The site on this target, a saposin B-type domain-containing protein from Elapidae, is a largely hydrophobic helical surface bordered by charged side chains. A nanobody has to cover the greasy middle while giving those charges suitable company. All structures and binding effects described here come from computation, not measurement.

Target sequence: PHLVCDICKKVVQLAENMVENNNTEEQIIHQMVNVCYMLPHEVIPQCRDFVNSYGMAVLIMLLDATKPESVCIRFHFCPEDVSLSTSRCSYLFYIFCL

Starting nanobody, numbered sequentially rather than by an antibody scheme: QVQLQESGGGLVQAGGSLRLSCAASRSLDDRAAINWYRQPPGMQRELVATIFPNDITNYADSVKGRFTISRDRARNTVYLQMNSLKPEDTGVYYCNARVLGDYSVRLRDYWGQGTQVTVSS

Computed backbone of the complex, before any changes:
Amino acid sequence: PHLVCDICKKVVQLAENMVENNNTEEQIIHQMVNVCYMLPHEVIPQCRDFVNSYGMAVLIMLLDATKPESVCIRFHFCPEDVSLSTSRCSYLFYIFCL
Amino acid sequence: QVQLQESGGGLVQAGGSLRLSCAASRSLDDRAAINWYRQPPGMQRELVATIFPNDITNYADSVKGRFTISRDRARNTVYLQMNSLKPEDTGVYYCNARVLGDYSVRLRDYWGQGTQVTVSS
């Protein structure tokens, strides 16, 4: 459960930055897939499945002005507690805890 | 090009129910957010509900628990089931599709003509 939440947050953060930088749909989807290959080997298939299943929905929600922090909550992968999101550290997303 | 046509509006007593329909002229293929907006008399248009790809939904606080957005992909139709209606729900309800366009990360807006909902006390 926390693993999928962490994957979702990483993908949403990437997509938000790319939308703000006027990247194309193709560029954003491509980079969502690429970010999966930067994760530990055992997690890559789950990350690819997430991007394949939800990547377009992430993009559309961000373009429709959904707050990035709300996207993963609406998928029901992450809890709605803001304090938990700042205290959640995993080996996959250690850099975001700093 | 997408044409949207709303139906199902009317006069209903407070506490009643209505179901609005928004028929699209073609499939939107999970490349769109479909919205219901409403414009109360003398007020600005406001977002009521949204359905995203993978049927993810969002609602305005004022309608949570009373309204449900859903869709029938075979009919290219999105529904707004409105229960426990209140006089403050009165207004013109508009269907809006925000469709991902070609070549850039932009959503194109398509609007229906609106359907009147009047809730009497």

Initially, the binder's Phe52, Pro53 and Ile56 in CDR2, and Leu100, Val105 and Leu107 in CDR3, supply much of the nonpolar contact. Its Arg31 and Arg98 form salt bridges with the target's Glu25 and Asp64, respectively. Each candidate is compared with the baseline, the best design so far.

## Candidate 1: F52E+P53F+V105N

In this model, F52E+P53F+V105N appears to leave the binder far worse at binding. The binder's Phe52 lies against target Met61 and Asp64, Pro53 against Ala57 and Ile60, and Val105 against Thr24, Ile28 and Leu63. No reliable pose emerges for the variant. A carboxylate near Asp64 could be costly, but the replacements cannot be separated.

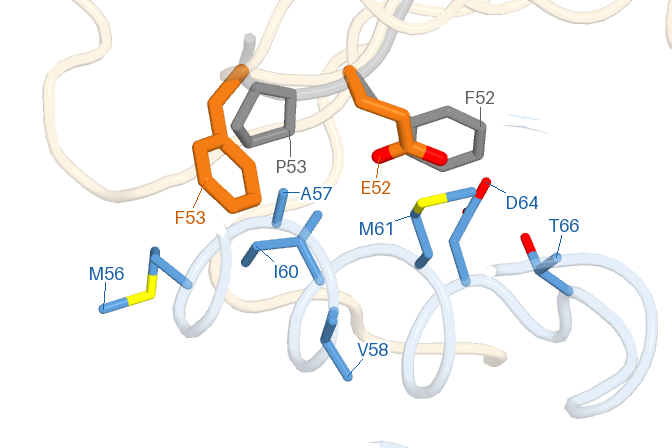
F52E and P53F overlaid on the baseline pose near target Ala57, Ile60, Met61 and Asp64, with old side chains gray, new ones orange and target residues blue. In every panel, a dashed line is a polar contact in that particular model; a bond that most other predictions lack is treated as absent in the text.

## Candidate 2: I56V+L100I+L107R

The predicted affinity of I56V+L100I+L107R is severely compromised. In the baseline, Ile56 touches target Met61, Arg74 and Phe75, Leu100 touches Glu25 and Ile60, and Leu107 touches Leu63 and Asp64. Arginine might pair with Asp64, but it also brings charge beside Leu63. The variant cannot be placed confidently, so the cause stays open.

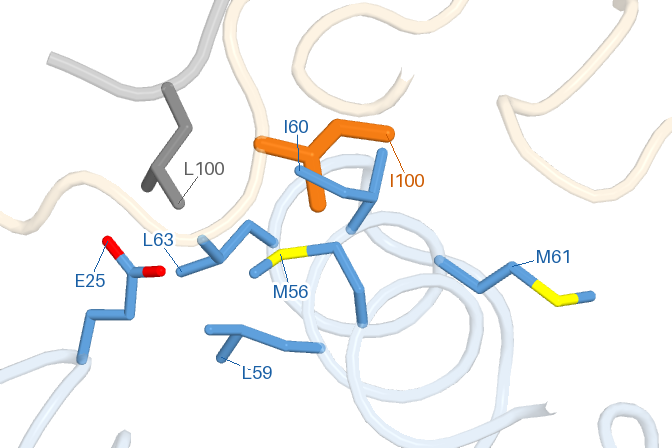
L100I overlaid on the baseline pose near target Glu25, Met56 and Ile60.

## Candidate 3: R31F+N58D

R31F+N58D appears highly detrimental to predicted binding. Phenylalanine cannot reproduce the salt bridge from CDR1 to target Glu25, while Asn58 in CDR2, which rests on target Arg74, becomes a potentially complementary acid. The lost bridge is the likelier culprit, though there is no dependable pose to check.

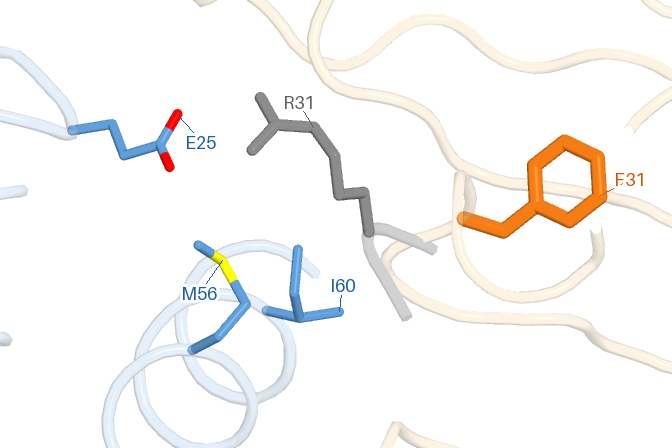
R31F overlaid on the baseline pose near target Glu25, Met56 and Ile60.

## Candidate 4: Y103M+L107F

Under Y103M+L107F, the interface is expected to become much weaker. Tyr103 in CDR3 has no persistent target contact, whereas Leu107 sits against target Leu63 and Asp64. A rigid ring may fit poorly there, but the pose is too uncertain to tell.

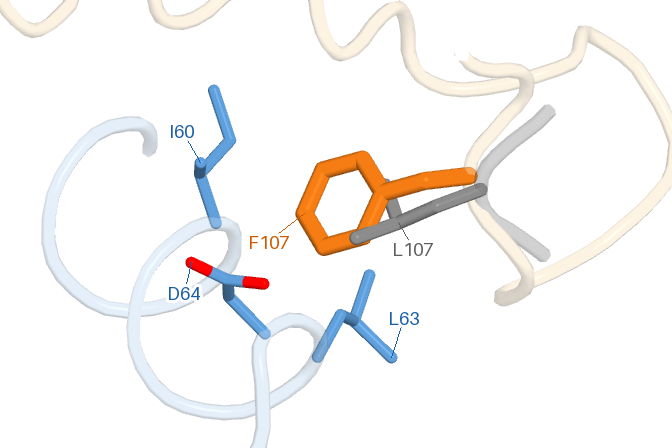
L107F beside target Ile60, Leu63 and Asp64.

## Candidate 5: P53F+V105A

Binding-wise, P53F+V105A is predicted to be badly impaired, and it has no convincing pose. Alanine shortens the side chain facing target Thr24, Ile28 and Leu63. Phenylalanine removes proline's backbone constraint and adds bulk against target Ala57 and Ile60, where room may be scarce.

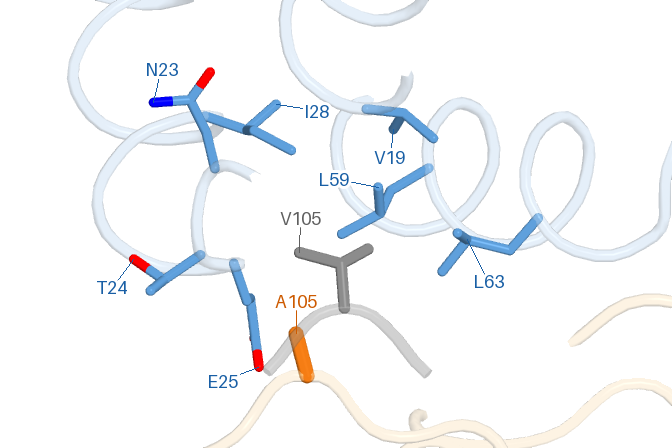
V105A overlaid on the baseline pose near target Thr24, Ile28 and Leu63.

## Candidate 6: R31G+N58M+R98D

If tested, R31G+N58M+R98D should come out far behind the baseline, according to the model. Both salt-bridging arginines go, position 98 in CDR3 now presents an acid to target Asp64, and methionine replaces the amide beside Arg74. Poor charge complementarity is a plausible explanation, although the new contacts are unresolved.

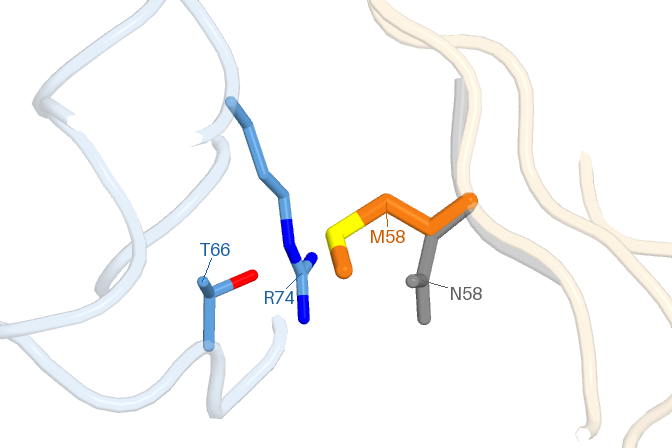
N58M overlaid on the baseline pose near target Thr66 and Arg74.

## Candidate 7: I56L

In this model, I56L leaves the binder about as good at binding as before. Leucine keeps target Phe75 but exchanges Met61 and Arg74 for Tyr54 and Phe77, while the binder's Phe52 loses contact with Asp64. This looks like an even trade, and the starting design remains the baseline.

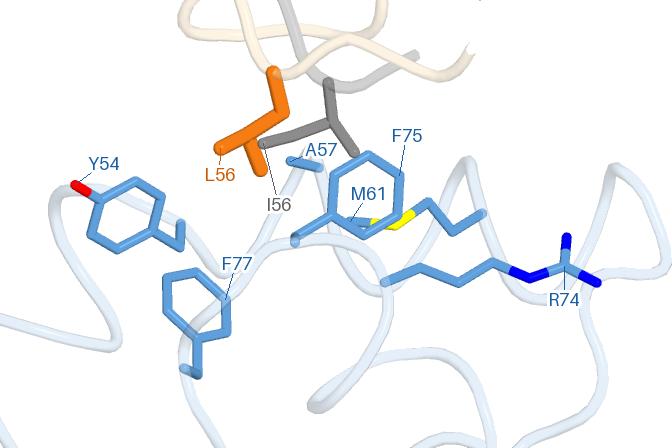
I56L among target Tyr54, Met61, Arg74, Phe75 and Phe77.

## Candidate 8: F52L+L100Q+L107F

Predicted affinity for F52L+L100Q+L107F falls sharply, with no trustworthy pose. The binder loses its ring over target Met61, puts a polar amide beside Ile60, and again enlarges the side chain against Leu63. Any of these could disturb the hydrophobic fit.

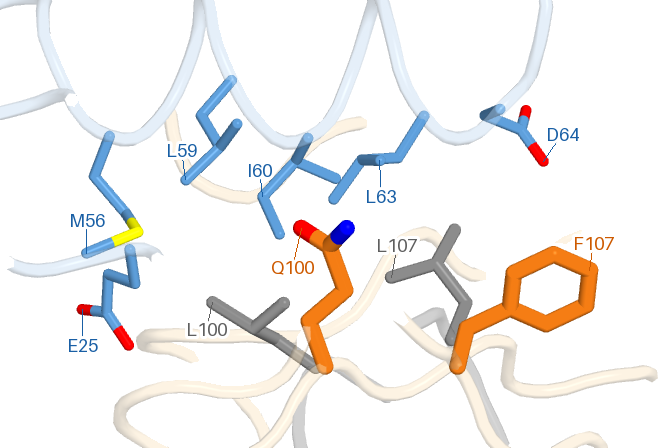
L100Q and L107F overlaid on the baseline pose near target Glu25, Ile60, Leu63 and Asp64.

## Candidate 9: R31I

R31I appears very damaging to modelled binding. Isoleucine offers no charge to target Glu25, and this replacement alone leaves the complex without a well-defined pose. With the phenylalanine and glycine variants, it suggests that the binder depends on Arg31, probably for its salt bridge.

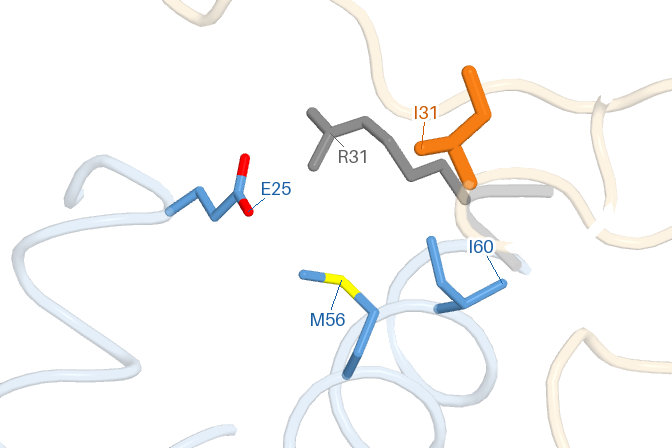
R31I overlaid on the baseline pose near target Glu25, Met56 and Ile60.

## Candidate 10: A32H+F52L

Under A32H+F52L, the computed interface becomes far weaker. Ala32 in CDR1 only grazes target Ile60, and histidine may crowd that spot. Leucine again replaces the ring against target Met61 and Asp64. Without a reliable pose, neither can be singled out.

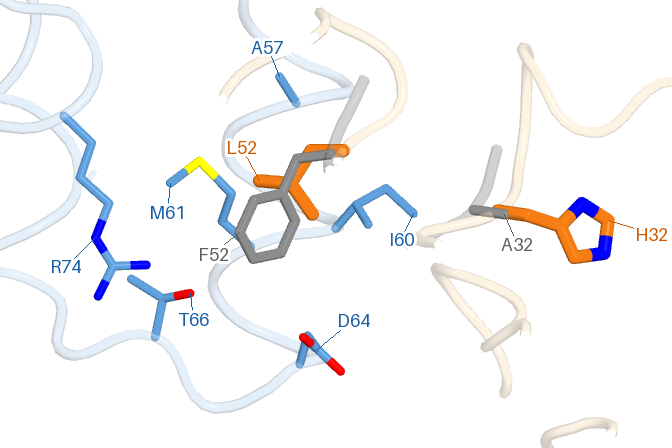
F52L and A32H overlaid on the baseline pose near target Ile60, Met61 and Asp64.

## Candidate 11: V105A

In predicted binding, the V105A variant is improved, and it becomes the baseline. Alanine keeps target Leu63 but gives up Thr24 and Ile28. Losing contacts does not explain a gain; perhaps the smaller residue lets CDR3 settle more comfortably. The result also points to P53F as the liability in candidate 5.

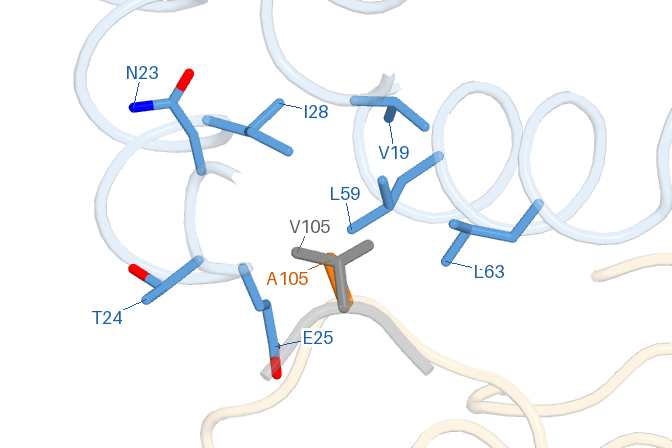
V105A near target Thr24, Ile28 and Leu63.

## Candidate 12: Y103Q

Y103Q is expected to come out level with the baseline and is not kept. Tyrosine now brushes target Thr24 and Glu25, and glutamine brushes only Thr24, so the ring seems to contribute little.

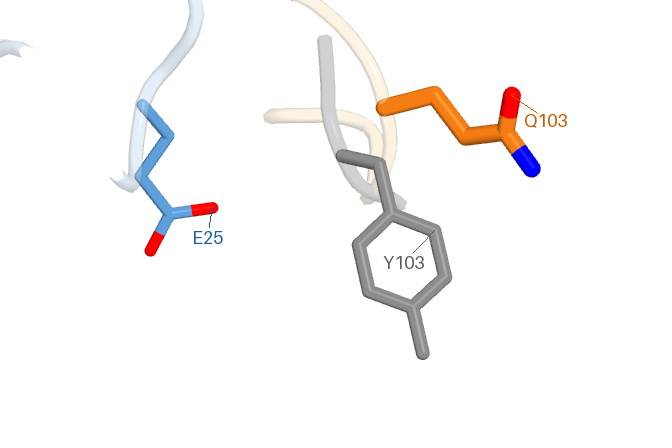
Y103Q near target Glu25.

## Candidate 13: N54G+I56L+Y103G

In this model, N54G+I56L+Y103G makes the binder better at binding, and all three carry forward. Gly54 in CDR2 gives up asparagine's hydrogen bond to the backbone of target Ser53 and its packing on Tyr54. Leu56 again meets target Tyr54, Phe75 and Phe77, while Gly103 just skims Thr24.

Elsewhere, the binder's Phe52 gains target Phe75, Pro53 gains Met56, and Asn58 gains a hydrogen bond to the Arg74 backbone. Phe52 and Leu107 lose Asp64, and Leu100 loses Ile60. Glycine's flexibility may let CDR2 reseat, but the credit belongs to the combination.

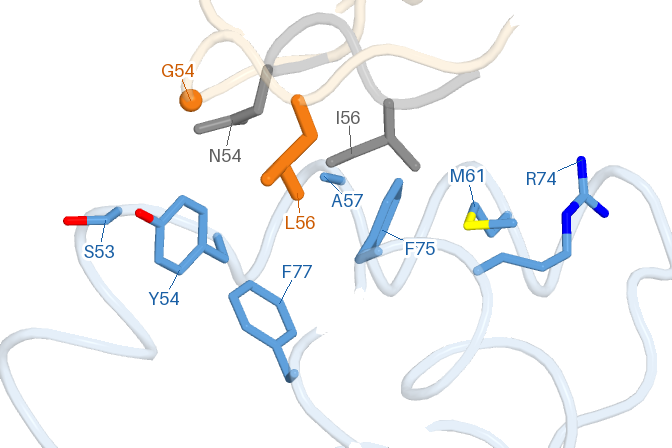
I56L and N54G near target Ser53, Tyr54, Phe75 and Phe77.

## Candidate 14: G103N

Predicted affinity for G103N is essentially unaltered, so glycine stays. Both residues make only glancing contact with target Thr24, consistent with a permissive, peripheral position.

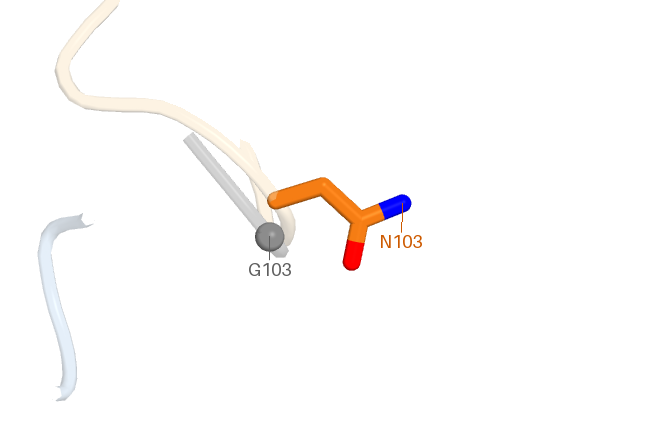
G103N, with no target residue close enough to be drawn.

## Candidate 15: L100V+D102F

L100V+D102F appears beneficial to predicted binding and becomes the baseline. Valine keeps leucine's current contacts with target Glu25 and Met56 and adds Ile60, which the binder's Ala33 also picks up. Position 102 in CDR3 makes no lasting contact before or after. Closer packing is a reasonable inference, but removing an acid or reshaping the loop could also matter.

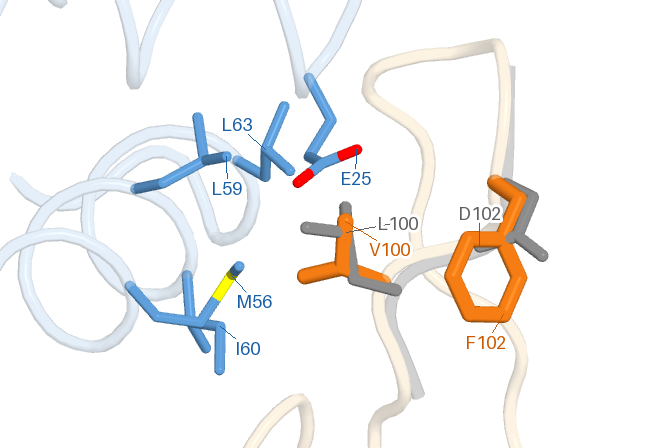
L100V and D102F, with target Glu25, Met56 and Ile60.

## Candidate 16: A32S+N58D

Under A32S+N58D, the predicted interface is neither stronger nor weaker, and neither replacement is kept. Serine, like alanine, hardly reaches target Ile60. Asp58 exchanges asparagine's hydrogen bonds to target Arg74 and its backbone for a salt bridge, and the binder's Gly103 gains a backbone hydrogen bond to Glu25. Gains and losses apparently cancel.

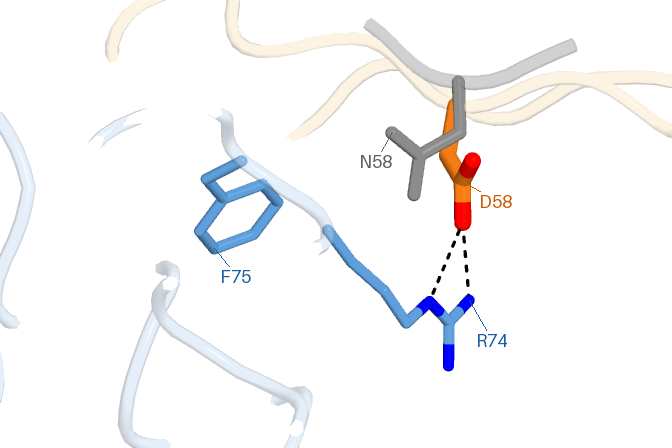
N58D beside target Arg74 and Phe75.

## What this target wants

The best design is candidate 15, carrying N54G+I56L+L100V+D102F+Y103G+V105A. It has a confidently modelled interface and is predicted to bind far better than the start.

Final sequence: QVQLQESGGGLVQAGGSLRLSCAASRSLDDRAAINWYRQPPGMQRELVATIFPGDLTNYADSVKGRFTISRDRARNTVYLQMNSLKPEDTGVYYCNARVVGFGSARLRDYWGQGTQVTVSS

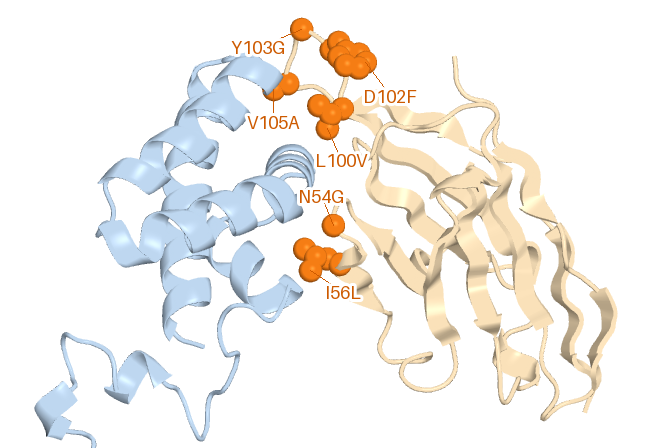
The final complex, with the target pale blue, the binder pale orange and side chains that differ from the start as orange spheres.

The predictions favor arginines at binder positions 31 and 98, paired with target Glu25 and Asp64, with the firmer evidence for Arg31. Between them, the binder's Phe52, Pro53 and Val100 cover the hydrophobic patch around target Ile60. Leu56 meets the aromatic Tyr54, Phe75 and Phe77, while Leu107 and a small Ala105 cover Leu63. Binder position 58 suits an amide or acid facing target Arg74, and position 103 accepts varied side chains.

The predictions argue against losing the charge at binder position 31 or adding bulk at 53. More tentatively, since these were tried only in combinations, they discourage replacing Phe52 or Leu107, or putting an acid at 98.